Side-chain changes in a minibinder against a rattlesnake metalloproteinase

A tryptophan just past the end of a beta strand marks this site on the peptidase M12B domain of zinc metalloproteinase-disintegrin-like 3a from Crotalus adamanteus. An 83-residue minibinder paired its second strand with that target strand and rested two helices against a neighbouring target helix. All structures and binding effects described here were computed, not measured.

Target sequence: RYVELVIVADHGMFTKYNRNLTEVKTWVYEIVNTLNEIYRYLYIRVALVGLEIWSDGDLSNVTLSSGNTLDSFGEWRKRDLLRRKRHDNAQLLTAIDFSGNTIGRASIANMCDPKYSTGIVQDHSPINLLVAVTMAHEMGHNLGLHHDGKSCTCGDYICIMNATLSHQHSKYFSNCSYNQYWDYINTYTPKCILNEP

Starting binder: QLIRIRLVPSSGNDPDSDNYNIFIDFDDPPRQRAGETEEEYLRRINSEDDDDGVGYELWMREEDFNKLSPEEKKELLEEIKRR

A model of the two together, with the target as the first chain:
Amino acid sequence: RYVELVIVADHGMFTKYNRNLTEVKTWVYEIVNTLNEIYRYLYIRVALVGLEIWSDGDLSNVTLSSGNTLDSFGEWRKRDLLRRKRHDNAQLLTAIDFSGNTIGRASIANMCDPKYSTGIVQDHSPINLLVAVTMAHEMGHNLGLHHDGKSCTCGDYICIMNATLSHQHSKYFSNCSYNQYWDYINTYTPKCILNEP
Amino acid sequence: QLIRIRLVPSSGNDPDSDNYNIFIDFDDPPRQRAGETEEEYLRRINSEDDDDGVGYELWMREEDFNKLSPEEKKELLEEIKRR
């Protein structure tokens, strides 16, 4: 399975990284490398097919409301990005500090959908791994994964779909996430991520 | 490795901007011809007319993009627009 991903770094990200396109790109490459380490457990390859940097200004509404930000991003992705670049999933990486201690948001079980195959991720830590885990978490929602319950385990670690982020977070999906992913694939058969040549 | 830099229209508020956002496209480049130098190759693929009418773009080596200063990046954007 392949997920063809576009990452969009908002204007806040551009300014946060010294208005330096290469710094933003390097940060994103590290995130994608980690995404591939995480998603190997589900036999998913993540291919970064595009990186958009809003160096001039945001093209969707980025606000303190994560709900409004996600909805605006999805609508823009459907109306604009998807018309000029074929891809399966889009993730907004933003420097905004969302209200309510939220660091990411995505709709569940909507991989390949023109509007809803999207997530938003706050650049909430100077530790790249923690931002990458957050993005893996939001993509997991798009792939039909729910938050882990008490019986879910990935050994003695904090798993990717844990509802709360920890500095001790691992790169592992739980047994529950594995089962939920295969249930999602068998139920919906999201064709855009099926084997690529 | 080559990357394709595409300009995406914007009407933002940034005083250091030229009204374009940047899209880095990771599509595979056209094939290099046998006996073609890298300079001849880049000149050829960047001079080929494409009727898609989408906007301004440039193929370049990623290592060259990474070395650009902020001023050199601004000059790159102006060069792309002149095409």
């Amino acid at each position: 399975r392949y997920v063809e991903l576009v990452i969009v770094a908002d204007h806040g990200m551009f300014t946060k990284y010294n208005r330096n396109l290469t710094e933003v790109k390097t940060w994103v490459y590290e995130i994608v490398n980690t995404l591939n380490e995480i998603y190997r457990y589900l036999y998913i390859r993540v291919a970064l097919v595009g990186l958009e940097i809003w160096s001039d200004g945001d093209l969707s509404n980025v606000t303190l409301s994560s709900g409004n930000t996600l909805d605006s991003f999805g609508e823009w992705r459907k109306r604009d990005l998807l018309r000029r670049k074929r891809h399966d999933n889009a993730q907004l990486l933003t420097a905004i500090d969302f209200s309510g201690n939220t660091i990411g948001r995505a709709s569940i079980a909507n991989m390949c959908d023109p509007k809803y195959s999207t997530g938003i991720v706050q650049d909430h830590s100077p530790i790249n791994l923690l931002v990458a885990v957050t993005m893996a978490h939001e993509m997991g929602h798009n792939l039909g994964l729910h938050h882990d319950g008490k019986s879910c385990t990935c050994g003695d670690y904090i798993c990717i779909m844990n509802a709360t982020l920890s500095h001790q977070h691992s790169k592992y999906f739980s047994n529950c996430s594995y089962n939920q992913y295969w249930d999602y694939i068998n139920t919906y058969t999201p064709k855009c991520i099926l084997n690529e040549p | 490795q080559l990357i394709r830099i595409r300009l995406v229209p914007s009407s933002g508020n940034d005083p250091d901007s030229d009204n374009y956002n940047i899209f880095i496209d990771f599509d595979d480049p056209p094939r290099q011809r046998a006996g073609e130098t890298e300079e001849e190759y880049l000149r050829r693929i960047n001079s080929e007319d494409d009727d898609d009418g989408v906007g301004y773009e440039l193929w370049m080596r990623e290592e060259d993009f990474n070395k650009l200063s902020p001023e050199e990046k601004k000059e790159l954007l102006e060069e792309i627009k002149r095409r």

Each variant was compared with its parent, the best design up to that point. Residues belong to the binder unless labelled as the target's.

The S10L+N66D variant, modelled with the target, appeared to bind more strongly and became the parent. In a loop, L10 gave up serine's hydrogen bond to target D56 but still lay against it. In helix 2, D66 replaced a hydrogen bond to target K25 with a salt bridge and added a hydrogen bond to target T22. Charge pairing plausibly helped, though this variant could not separate the mutations.

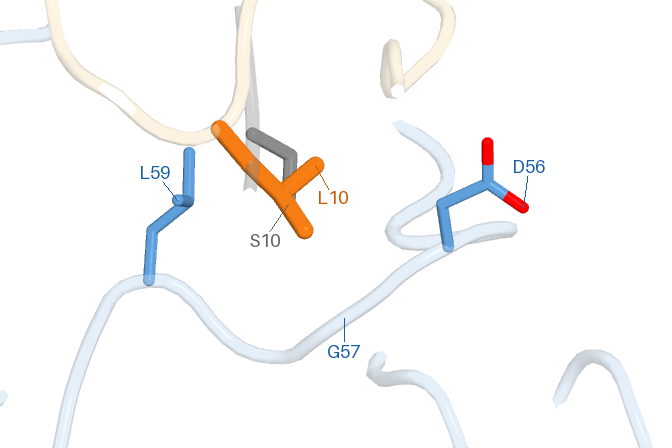
S10L near target D56, G57 and L59, with the old side chain gray, the new one orange and target residues blue. Dashes in these pictures mark polar contacts in a single prediction; the text follows the consensus of the predictions, so the two can differ.

Y20R and the parent were predicted to bind about equally, so the parent stayed. This strand 2 position hydrogen-bonded through its backbone, to target D56 before and target S55 after, which may explain why the side chain mattered little.

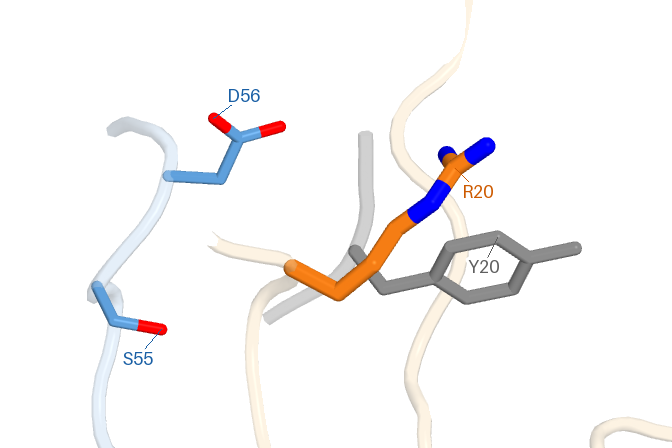
Y20R beside target S55 and D56.

Modelling N19S suggested unchanged binding, and the parent was retained. The loop asparagine had rested against target D56, whereas the shorter serine only grazed it, at no evident net cost.

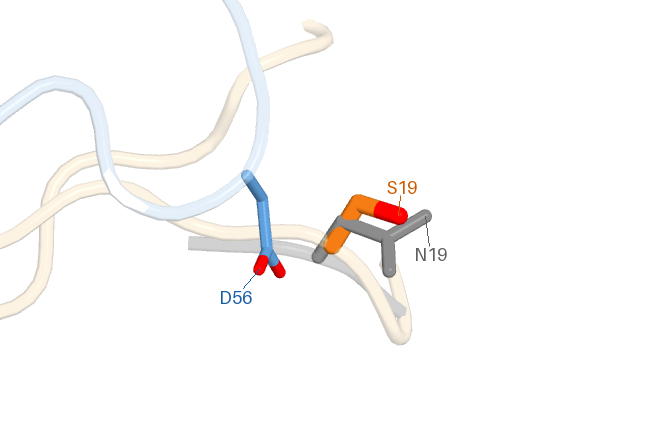
N19S beside target D56.

The binder bearing I24V performed like the parent in the predictions and was set aside. Valine lost isoleucine's side-chain contact with target L51 but preserved the backbone hydrogen bond to it, suggesting that strand pairing mattered more here.

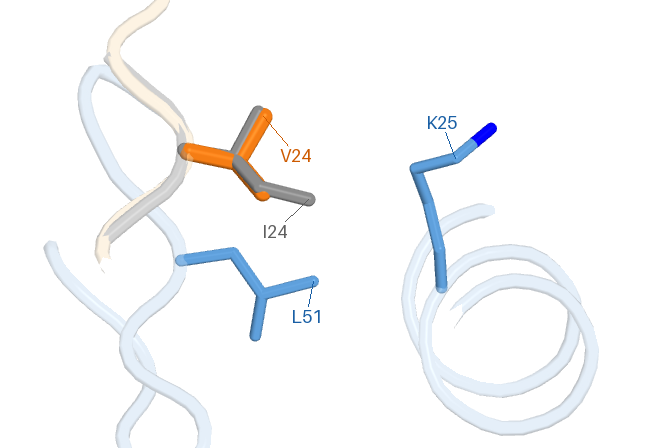
I24V near target K25 and L51.

Given K73Q, the binder was expected to bind slightly better, and the mutation was kept. In helix 3, lysine had hydrogen-bonded to target T22. Glutamine stayed against target L21 and bonded to its backbone and to target N20. An amide can both donate and accept hydrogen bonds, which may suit the start of this target helix.

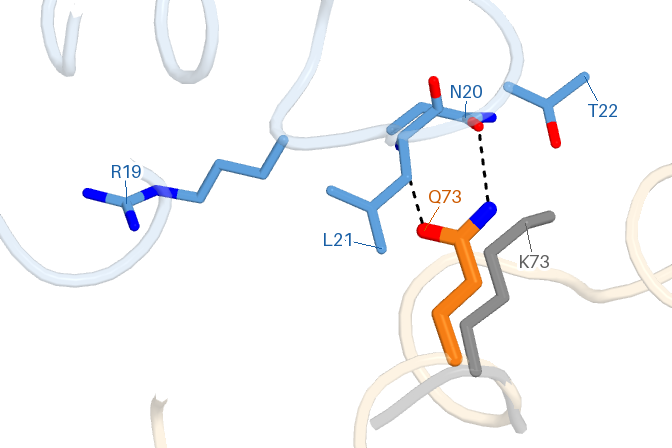
K73Q among target R19, N20, L21 and T22.

F26L was predicted to come out level with the parent and was not adopted. In the loop after strand 2, leucine kept the contacts with target L48 and V49, including the backbone hydrogen bond, but lost those with target Y29, G50 and L51. The ring's wider reach seemed dispensable.

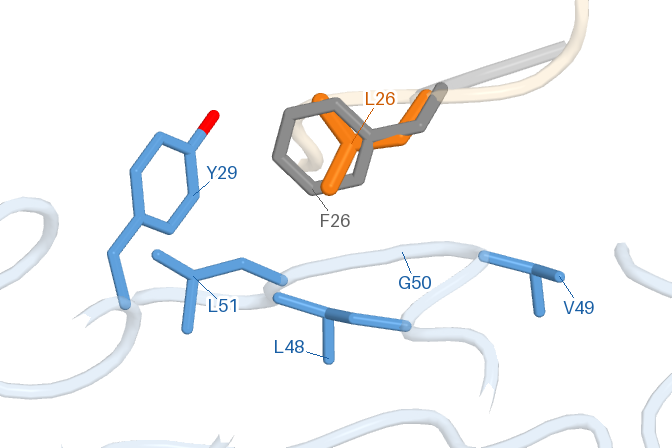
F26L with target Y29, L48, V49, G50 and L51.

N19S, modelled now on the parent carrying Q73, appeared a slightly stronger binder and was carried forward. Serine lay against target D56 as asparagine had. Elsewhere, D28 gained a salt bridge to target R86, while R6 approached the similarly charged target K85. The local contacts did not explain the small gain.

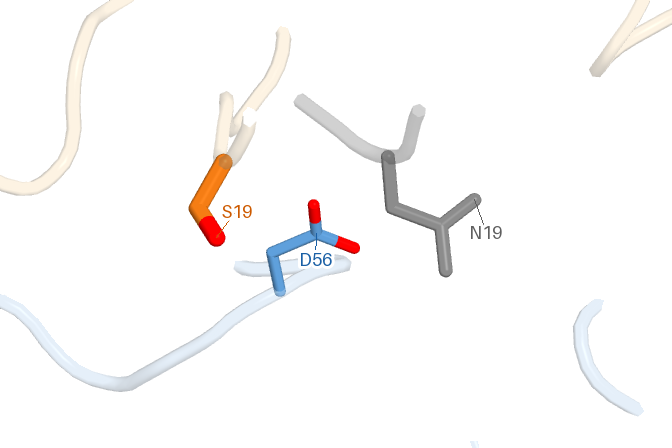
N19S beside target D56, with the old binder laid onto the new pose.

Set against the parent, D66W was predicted to bind more weakly and was dropped. Tryptophan spread over target L21, T22 and K25, with a backbone hydrogen bond to target T22, but the salt bridge to target K25 disappeared. Extra surface apparently could not replace the negative charge.

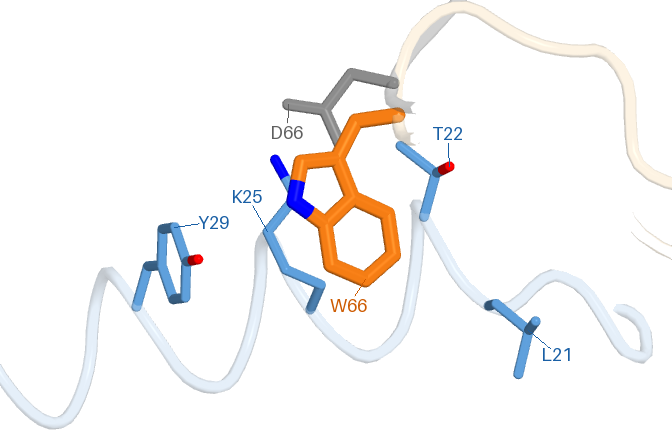
D66W near target L21, T22, K25 and Y29.

Calculations on D66N+Q73K suggested far poorer binding, and the pair was rejected. N66 offered target K25 only a hydrogen bond, while K73 bonded to target T22 but lost target N20 and L21. Because the lysine-glutamine exchange alone had made only a slight difference, losing the salt bridge probably contributed, although the two effects were not separated.

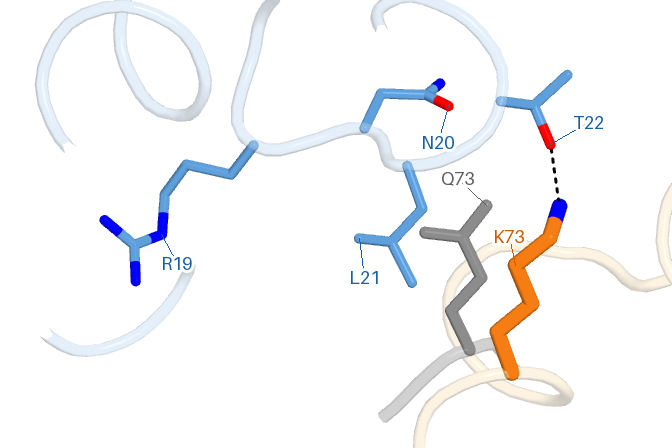
Q73K among target R19, N20, L21 and T22.

The binder bearing I24F matched the parent in computed binding and was not kept. The ring added contacts with target K25, L51 and I53 while the backbone pairing persisted. With valine, isoleucine and phenylalanine faring alike, this position seemed tolerant of hydrophobic side chains of different sizes.

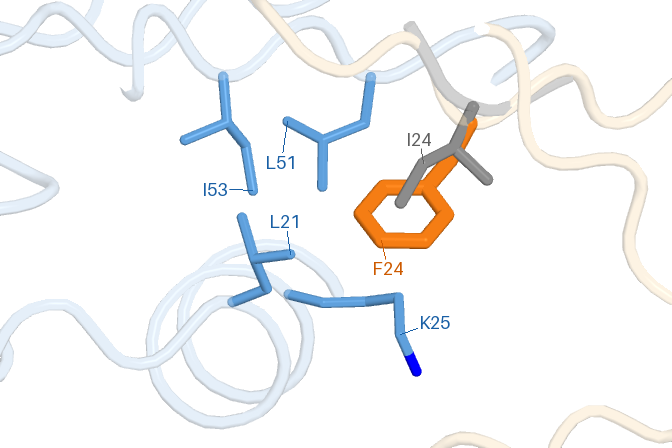
I24F near target L21, K25, L51 and I53.

With L10S, the binder was expected to bind no differently, so leucine stayed. Serine exchanged contacts with target D56 and G57 for a hydrogen bond to the aspartate. This neutral reversal pointed to N66D as the likelier source of the gain from S10L+N66D.

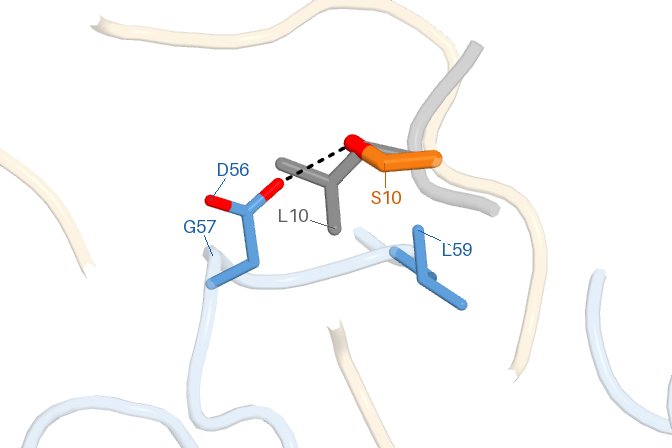
L10S near target D56, G57 and L59.

I22Y+P70L was predicted to fall slightly behind the parent and was discarded. In strand 2, tyrosine kept the contact with target L21 and the backbone bond to target I53, and also reached target S55. In helix 3, leucine touched target N20 as proline had. These contacts gave no clear reason for the decline, and neither mutation could be singled out.

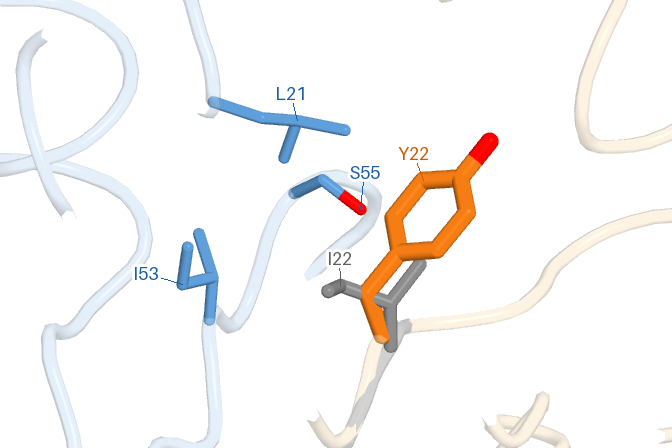
I22Y beside target L21, I53 and S55.

The modelled R61K variant seemed no different as a binder, leaving the parent in place. This strand 3 position kept its positive charge, and neither side chain made lasting contact with the target.

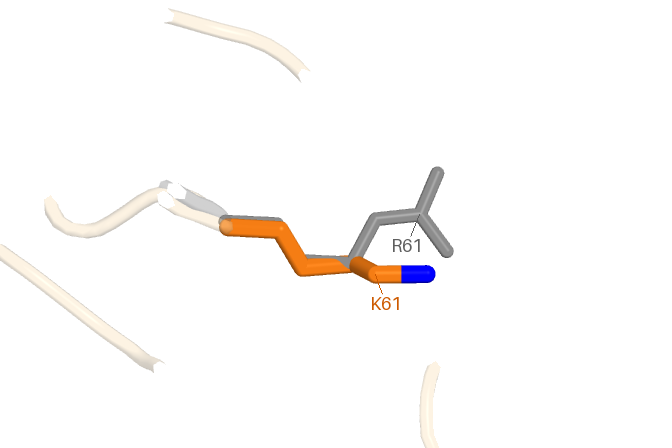
R61K, with no target residue close enough to draw.

Between P9F and the parent, predicted binding was about the same, and proline was retained. Despite the large change in shape, this strand 1 position did not engage the target consistently with either residue.

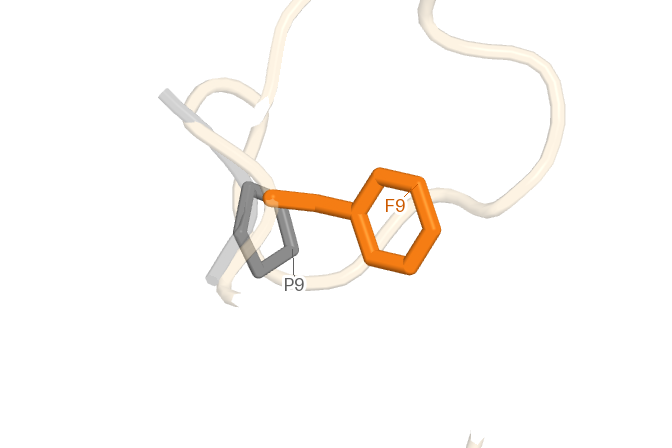
P9F, with no target residue near enough to show.

Modelling Q73L suggested poorer binding, so glutamine remained. Leucine only brushed target L21, and its nonpolar side chain could not reproduce the hydrogen bonds to target N20, T22 and the L21 backbone. Lysine's partial set of bonds and leucine's lack of any both fitted a preference for the amide.

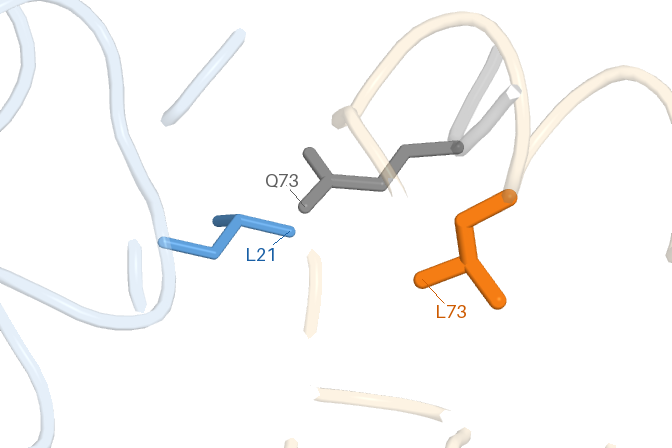
Q73L beside target L21, with the old binder laid onto the new pose.

The binder bearing N21F underperformed the parent in the predictions and was dropped. From strand 2, asparagine had rested on target W54 and hydrogen-bonded to the backbone of target S55, D56 and G57. Phenylalanine touched target E52, W54, L59 and R84 but made none of those bonds, probably depriving the target loop of a fitting polar partner.

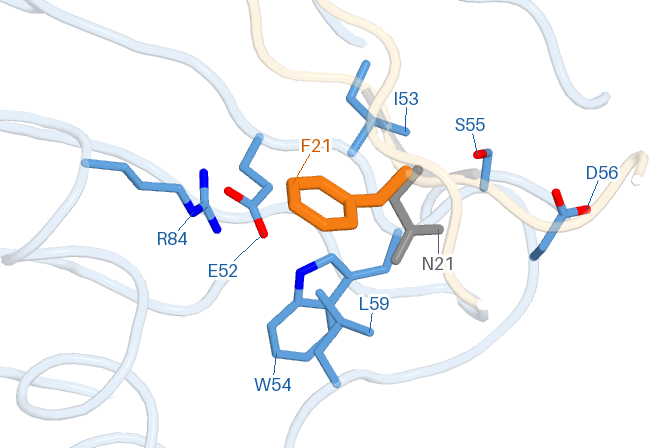
N21F among target E52, W54, S55, D56, L59 and R84.

Given D25Q, the binder was expected to bind much as before, and the parent stood. In strand 2, glutamine lay against target K85 without aspartate's salt bridge. Nearby D28 formed its own bridge to that lysine, possibly compensating.

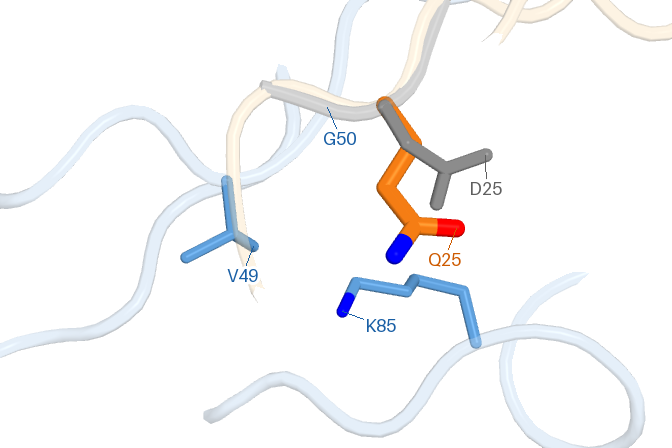
D25Q near target V49, G50 and K85.

E38D was predicted to finish level with the parent and was not taken up. The mutation shortened an acidic side chain in helix 1, which had no stable contact with the target in either form.

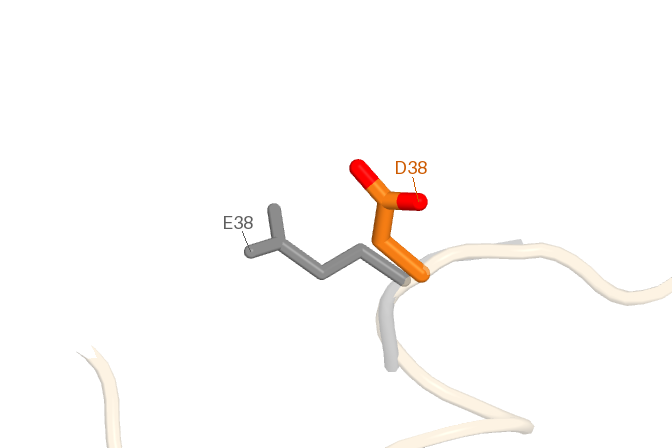
E38D, with no target residue within drawing range.

The best design overall was S10L+N19S+N66D+K73Q, predicted to bind far better than the starting binder.

Final binder: QLIRIRLVPLSGNDPDSDSYNIFIDFDDPPRQRAGETEEEYLRRINSEDDDDGVGYELWMREEDFDKLSPEEQKELLEEIKRR

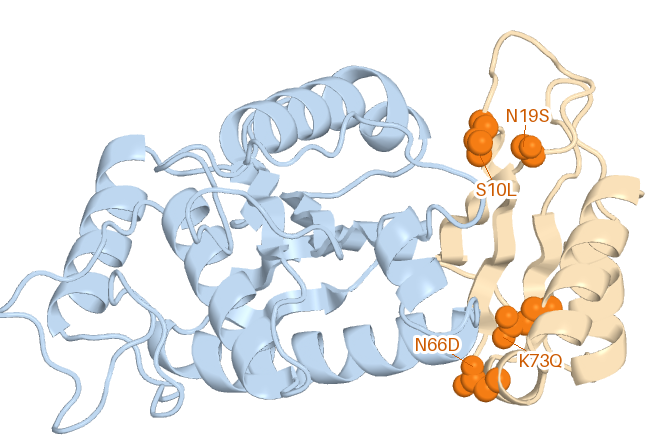
The final complex, with the target pale blue, the binder pale orange and side chains that differ from the start as orange spheres.

The predictions favored a binder that paired its backbone at positions 22, 24 and 26 with target I53, L51 and V49, and placed well-matched polar side chains around that strand. The clearest preferences were asparagine at 21 for the backbone just beyond target W54, aspartate at 66 for target K25, and glutamine at 73 for target N20, L21 and T22. F23 lay across the target strand and E62 engaged target K25 and Y29, but neither was varied.

Positions 24 and 26 accepted other hydrophobic residues, positions 10, 20 and 25 tolerated the alternatives tried, and serine at 19 helped slightly in only one parent. Mutations without target contacts changed little. Above all, the predictions argued against hydrophobic replacements at 21, 66 and 73, even when these touched more of the target, apparently because they sacrificed hydrogen bonds or a salt bridge.